# Replacements in a nanobody against a HypC/HybG/HupF chaperone

The target is a bacterial HypC/HybG/HupF family hydrogenase formation chaperone.

Target sequence: MCLAVPGKILEIKQADNAPGVGATGMVDFQGSRMEVGLAFTPDARVGDWVLVHAGFALNVLDEAEALETWKYLQMADVVPVDQSLNESI

Starting nanobody (VHH), numbered sequentially: EVQLVESGGGLVQPGRSLTLSCAASGSISSINASGWYRQAPGKQRELVAAILEEHTNYADSVKGRFTISRDNAKNSIYLQMNSLRPEDTALYYCARTKAFNVGIKYWGQGTQVTVSS

Co-folded model of the target and the binder:
Amino acid sequence: MCLAVPGKILEIKQADNAPGVGATGMVDFQGSRMEVGLAFTPDARVGDWVLVHAGFALNVLDEAEALETWKYLQMADVVPVDQSLNESI
Amino acid sequence: EVQLVESGGGLVQPGRSLTLSCAASGSISSINASGWYRQAPGKQRELVAAILEEHTNYADSVKGRFTISRDNAKNSIYLQMNSLRPEDTALYYCARTKAFNVGIKYWGQGTQVTVSS
Repeated sequence: MCLAVPGKILEIKQADNAPGVGATGMVDFQGSRMEVGLAFTPDARVGDWVLVHAGFALNVLDEAEALETWKYLQMADVVPVDQSLNESI
Repeated sequence: EVQLVESGGGLVQPGRSLTLSCAASGSISSINASGWYRQAPGKQRELVAAILEEHTNYADSVKGRFTISRDNAKNSIYLQMNSLRPEDTALYYCARTKAFNVGIKYWGQGTQVTVSS
């Protein structure tokens, strides 16, 4: 089962010529950076925190909520971000 | 390998409804993003609706009229199209991504929807 992991959007790249899932963003997962689909969070902006699952941002979080979630995930030793996002499927 | 097969297209009068279905063969995880796209003659293909688990998004032109849904037991997604208009006339494609891949990996062959008197 994949976990949903909070990350902060560093930049957004609009889909220009590719049919697909819309804009993508470079998202920072407290040091690890990955390209994430933003089709389900069309209002997300650079600097927003998003909850990421299966390669897509699903919710925009406020910063306090995101940092609290990270604290919990790190305390439970549940999230090495690369393993969660890369190996769960 | 995955194959996607659309069905449910046809000729309908404005204001009527259609339901499109897309069945997938093979093992596709329910966590893949799925969607419906359409292409009218002379226009670029555009996203109509997308779904991942309980999350959905719609093109502005169809919000409130179209609803995407999925049935994981049947490995299928659906597009309920209500209050159809002539500008909804297009070839409708089912599409899916692979997990952790934001690009479309799988496309169906398309089903034609024609809305006219």

All structures and binding effects here are model predictions, and experiments might show otherwise.

## N57D, F100I, N101Q

Of the starting nanobody, which is the first reference, and its N57D/F100I/N101Q mutant, the better predicted binder is the reference. Neither is placed reliably on the target, so contacts cannot explain the effect of these CDR2 and CDR3 replacements.

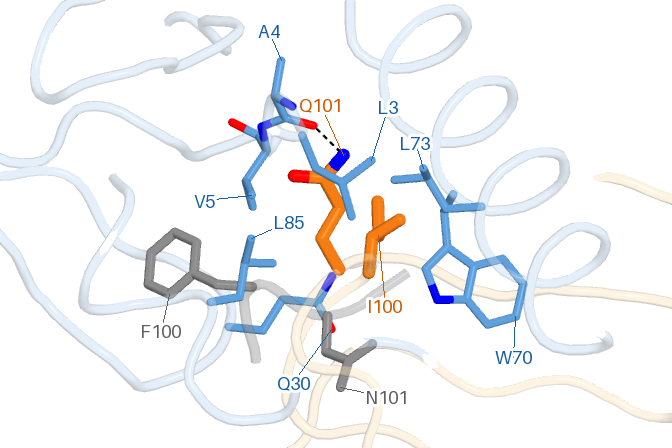
F100I and N101Q near target L3, W70 and L73, with the reference overlaid on the mutant's pose (old side chains gray, new orange, target residues blue). Only one of the repeated predictions is pictured each time, with dashes for its possible hydrogen bonds; the description keeps to bonds found in a majority of the models.

## A33V, H55Y, A99G

With A33V, H55Y and A99G, one in each CDR, predicted affinity seems about the same as that of the reference. The binding mode remains uncertain, and the replacements are not kept.

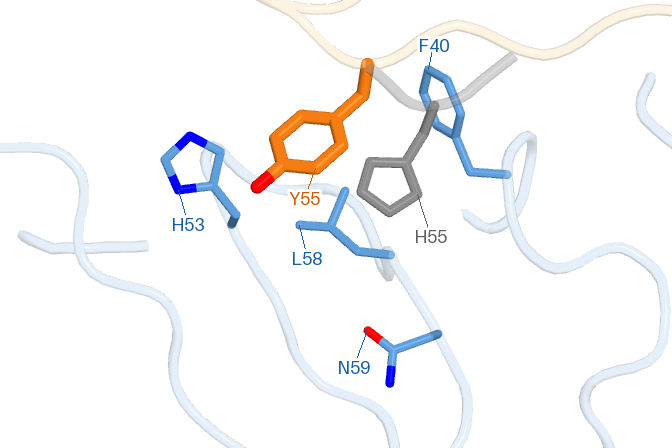
H55Y with target F40, H53, L58 and N59.

## I51V, T56W, V102H

Given I51V and T56W in CDR2 and V102H in CDR3, the model expects diminished binding. There is still no dependable interface to interpret, and the reference stands.

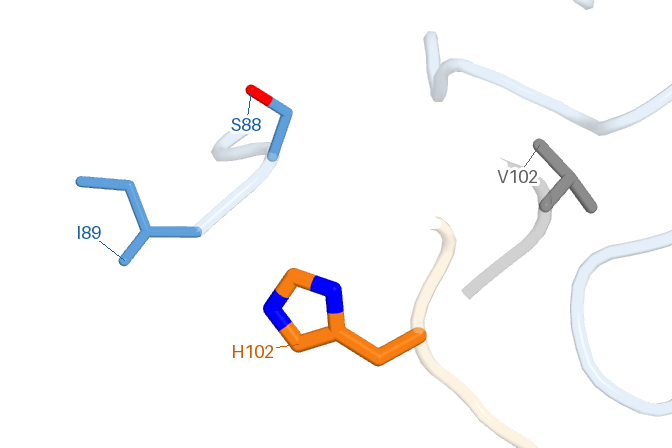
V102H near target S88 and I89, with the reference overlaid on the mutant's pose.

## I31H, T56W, T97W

The I31H/T56W/T97W mutant, with a new aromatic ring in each CDR, is predicted to bind worse than the reference and is dropped. T56W recurs here, but it is never tested alone, and neither design docks convincingly.

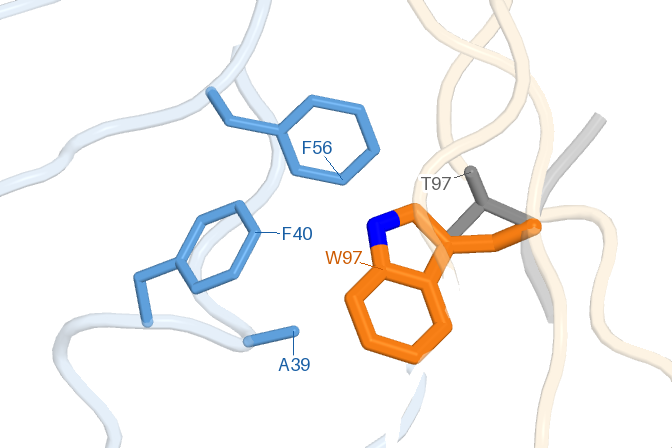
T97W near target A39, F40 and F56, with the reference overlaid on the mutant's pose.

## A33M, N57Y, K98E

Between the reference and the A33M/N57Y/K98E mutant, the better predicted binder is the mutant, which becomes the reference. A well-defined complex now appears. M33 in CDR1 packs against target V21, F40 and F56, and Y57 in CDR2 against target A39 and F40, while E98 in CDR3 makes no lasting contact. Covering this hydrophobic patch plausibly anchors the nanobody, although no single replacement can be credited.

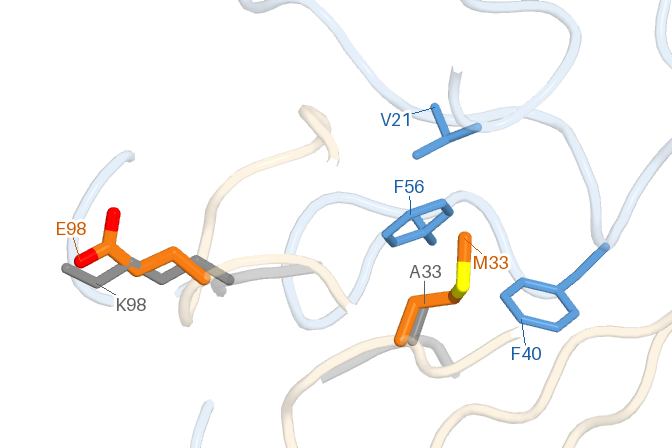
A33M and K98E with target V21, F40 and F56.

## V102P

V102P in CDR3 appears to raise predicted affinity and is carried forward. Proline lies against target E35 and V36, just as valine does. Since the partners are unchanged, the benefit may come from the ring restraining the loop in a suitable shape.

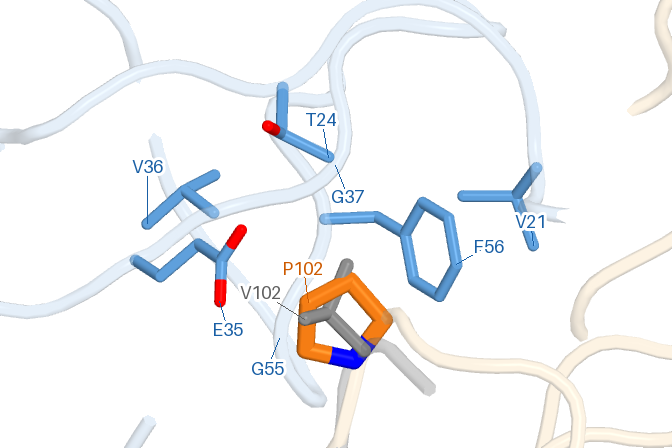
V102P with target T24, E35, V36 and F56.

## A50V

Given A50V in CDR2, the model expects improved binding, and the mutant becomes the reference. Alanine reaches only target F40, whereas valine also meets A39, probably filling spare room with its extra methyl groups. Elsewhere, binder P102 gains target T24 and binder W107 gains target V21, while binder Y37, H55 and I104 lose their packing with target G20, F40 and V21, respectively.

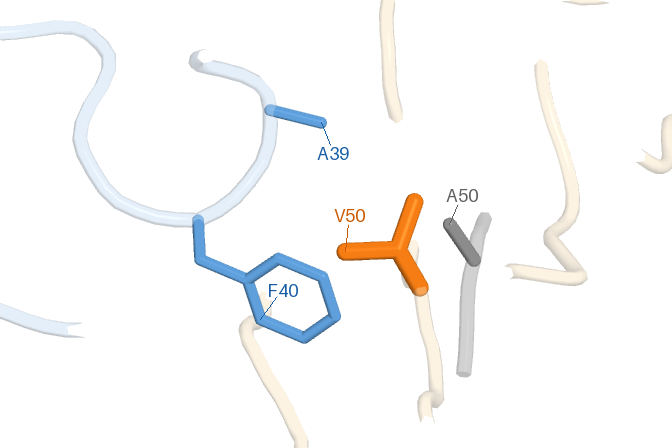
A50V with target A39 and F40.

## I31P, P102N, I104R

Set against the reference, I31P/P102N/I104R is predicted to bind far worse and is discarded. In the reference, I31 grazes target A54, I104 grazes target V21 and G22, and P102 rests on target T24, E35 and V36. The mutant has no reliable placement. Losing the proline's packing is one possible cause, but the new CDR1 proline or CDR3 charge could also contribute.

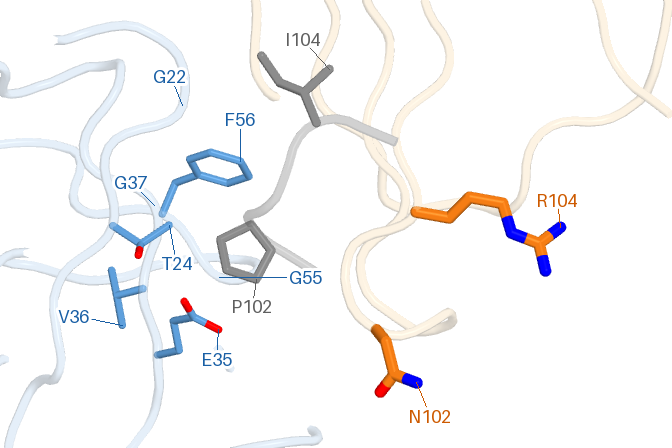
P102N and I104R overlaid on the reference pose, near target G22, T24, E35 and V36.

## V50A, Y57S, I104G

Of the reference and the V50A/Y57S/I104G mutant, the reference is by far the better predicted binder and stays. Binder positions 50 and 57 keep target F40 but lose A39 and P42, respectively. G104 lacks the isoleucine's glancing contacts, and binder P102 loses target T24. All three side chains shrink, which suggests that the interface is left underfilled.

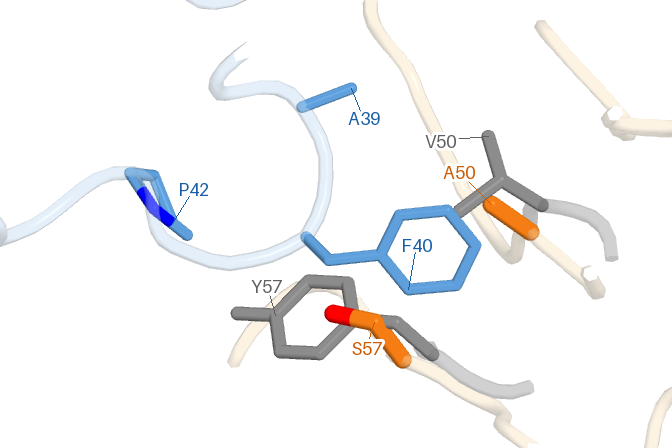
Y57S and V50A with target A39, F40 and P42.

## L52Y, T97V, P102I

Predicted affinity with L52Y, T97V and P102I is much lower, so the reference is retained. There, L52 in CDR2 sits among target F40, A54 and F56, T97 touches target F56, and P102 covers target T24, E35 and V36. The mutant cannot be positioned with confidence. Tyrosine may crowd the leucine's site, and isoleucine may loosen CDR3.

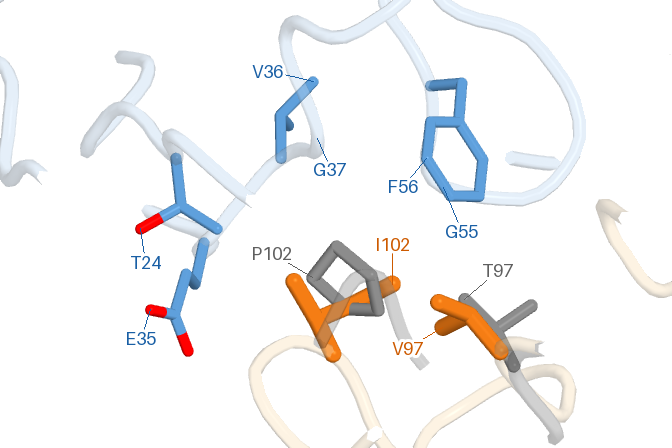
P102I and T97V overlaid on the reference pose, near target T24, E35, V36 and F56.

## H55W

Given H55W in CDR2, the model expects greatly diminished binding, and histidine stays. It lies against target L58, and this replacement alone makes the whole binding mode uncertain. The larger indole may not fit there.

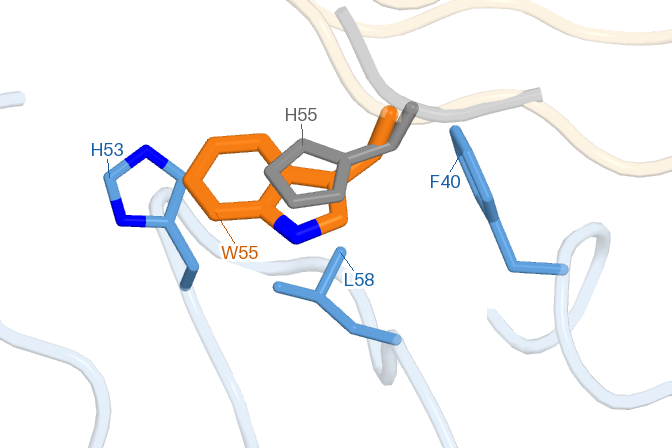
H55W with target F40, H53 and L58.

## M33Y

The model judges M33Y a far worse binder than the reference, so methionine is kept. Tyrosine retains target F40 and F56 and adds V21, but the surrounding contacts shift. Framework Y37 leaves target V21 to pack against G20 and hydrogen-bond to its backbone, and framework R45 meets target P19. Binder L47 and P102 lose target A39 and T24, respectively. Despite the new contacts, the rigid ring seems to disturb a fit that flexible methionine allows.

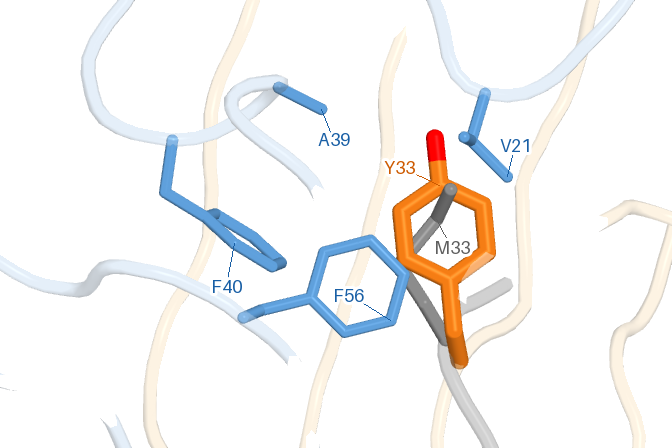
M33Y with target V21, A39, F40 and F56.

## M33F, E53K, T97S

Between the reference and M33F/E53K/T97S, predicted binding strongly favors the reference, which stands. The mutant has no trustworthy pose. Its replacements affect M33 on target F40 and F56, T97 on target F56, and CDR2 residue E53, which hydrogen-bonds to target H53. A ring at position 33 may again fit poorly, and lysine cannot accept a hydrogen bond as glutamate does.

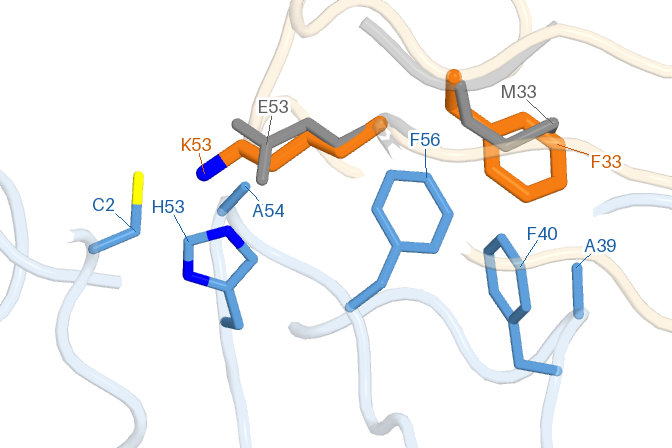
M33F and E53K overlaid on the reference pose, near target F40, H53 and F56.

## I31E, Y57F, P102A

The computed affinity of I31E/Y57F/P102A is far below that of the reference, and the mutant is set aside. E31 brushes target C2 as well as A54, F57 keeps target F40 and P42, and A102 holds target V36 but loses T24 and E35. Reduced CDR3 packing may matter, though the added charge and missing hydroxyl cannot be excluded.

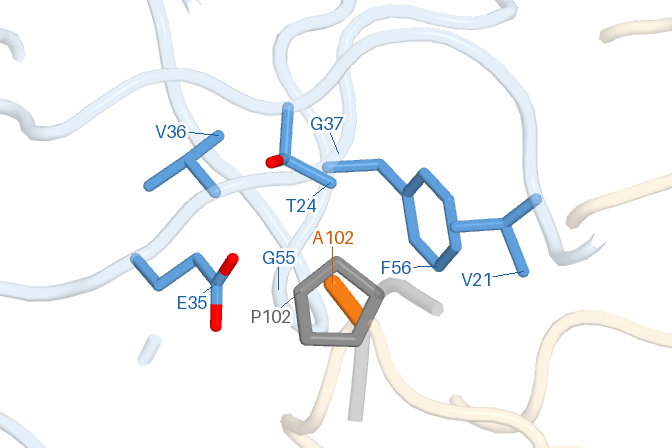
P102A with target T24, E35 and V36.

## M33I, I51Y, Y57I

Given M33I, I51Y and Y57I, the model expects much weaker binding, and the reference is unchanged. M33 and Y57 both pack against target F40, which I51 only skims, whereas the mutant finds no dependable orientation. The β-branched isoleucines may lack the reach of the residues they replace.

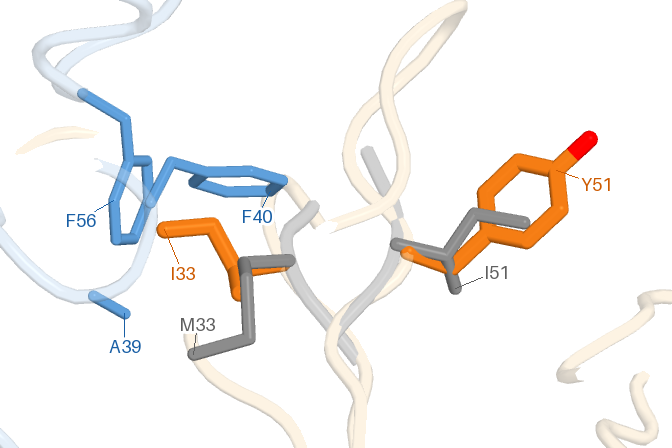
M33I and I51Y overlaid on the reference pose, near target A39, F40 and F56.

## I28V, F100Y, G103L

Compared with the reference, I28V/F100Y/G103L is predicted to bind better and takes its place. Position 28 in CDR1 has no stable target contact before or after. In CDR3, Y100 keeps the phenylalanine's partners, target A54 and I89, and L103 lightly touches target T24, which glycine does not. These small differences do not clearly explain the gain.

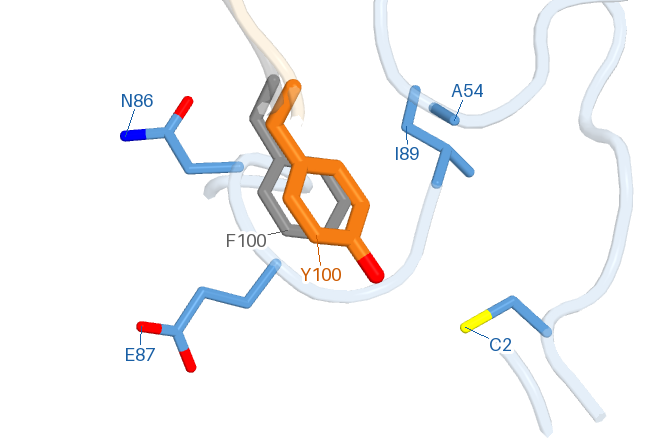
F100Y with target C2, A54 and I89.

## K105L

Of the reference and the CDR3 mutant K105L, the better predicted binder is the reference, which is retained. Neither lysine nor leucine contacts the target consistently. Binder V50 picks up target A39, a contact that comes and goes between designs, but this does not account for the decline.

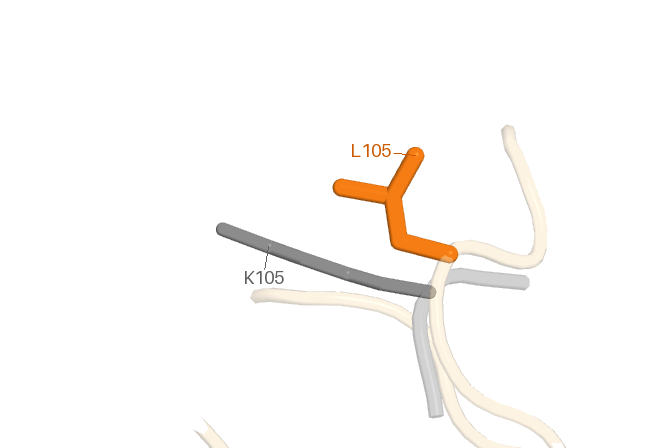
K105L, with no target residue near enough to be drawn.

## A99P, I104P, K105L

With A99P, I104P and K105L together in CDR3, predicted affinity appears higher, and all three are kept. Neither proline makes a persistent target contact, and the light touch of I104 on target V21 is lost, but L105 now grazes target V21 and G22. Binder V50, P102 and L103 gain packing with target A39, F56 and T24, respectively, while binder T97 loses target F56. Because K105L alone is unfavorable, the prolines may reshape the loop so that it accommodates leucine.

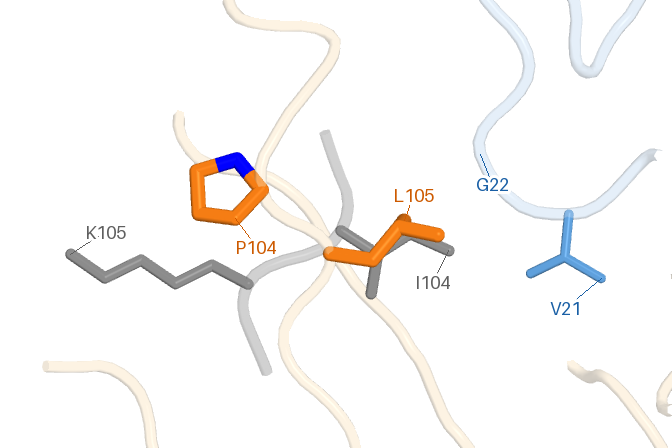
K105L and I104P with target V21 and G22.

## I28V, A33M, A50V, N57Y, K98E, A99P, F100Y, V102P, G103L, I104P, K105L

These accumulated replacements give the best design overall, which has a confidently modelled interface and is predicted to bind far better than the start.

Final sequence: EVQLVESGGGLVQPGRSLTLSCAASGSVSSINMSGWYRQAPGKQRELVAVILEEHTYYADSVKGRFTISRDNAKNSIYLQMNSLRPEDTALYYCARTEPYNPLPLYWGQGTQVTVSS

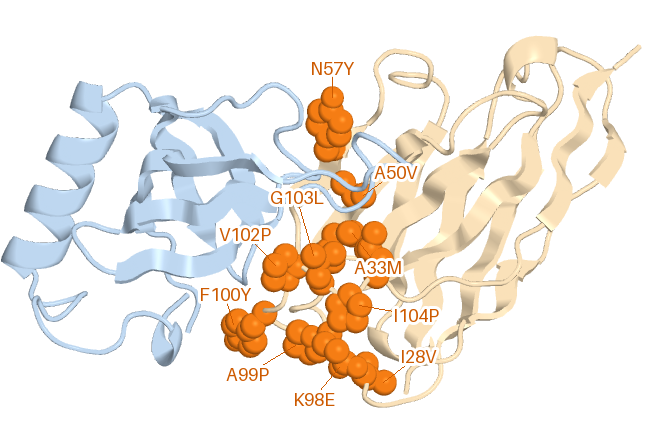
The final complex, with the target pale blue, the binder pale orange and side chains that differ from the start as orange spheres.

The predictions favor closely fitted, largely nonpolar side chains around target F40 and F56. On the binder, this means flexible methionine at 33, valine at 50, leucine at 52 and tyrosine at 57. Beside them, binder E53 supplies a hydrogen bond to target H53, and binder H55 fits against target L58.

In CDR3, they favor proline at 102, against target T24, E35, V36 and F56. Binder Y100, L103 and the other prolines accompany it, though these are supported only in combination. Framework Y37, Q44, L47 and W107 extend the interface over target P19, V21 and A39 but are untested.

The predictions argue against tyrosine at 33, tryptophan at 55 and K105L on its own. Less directly, combined replacements caution against phenylalanine or isoleucine at 33, a bulkier residue at 52, a reversed charge at 53, a smaller side chain at 57 and giving up the proline at 102.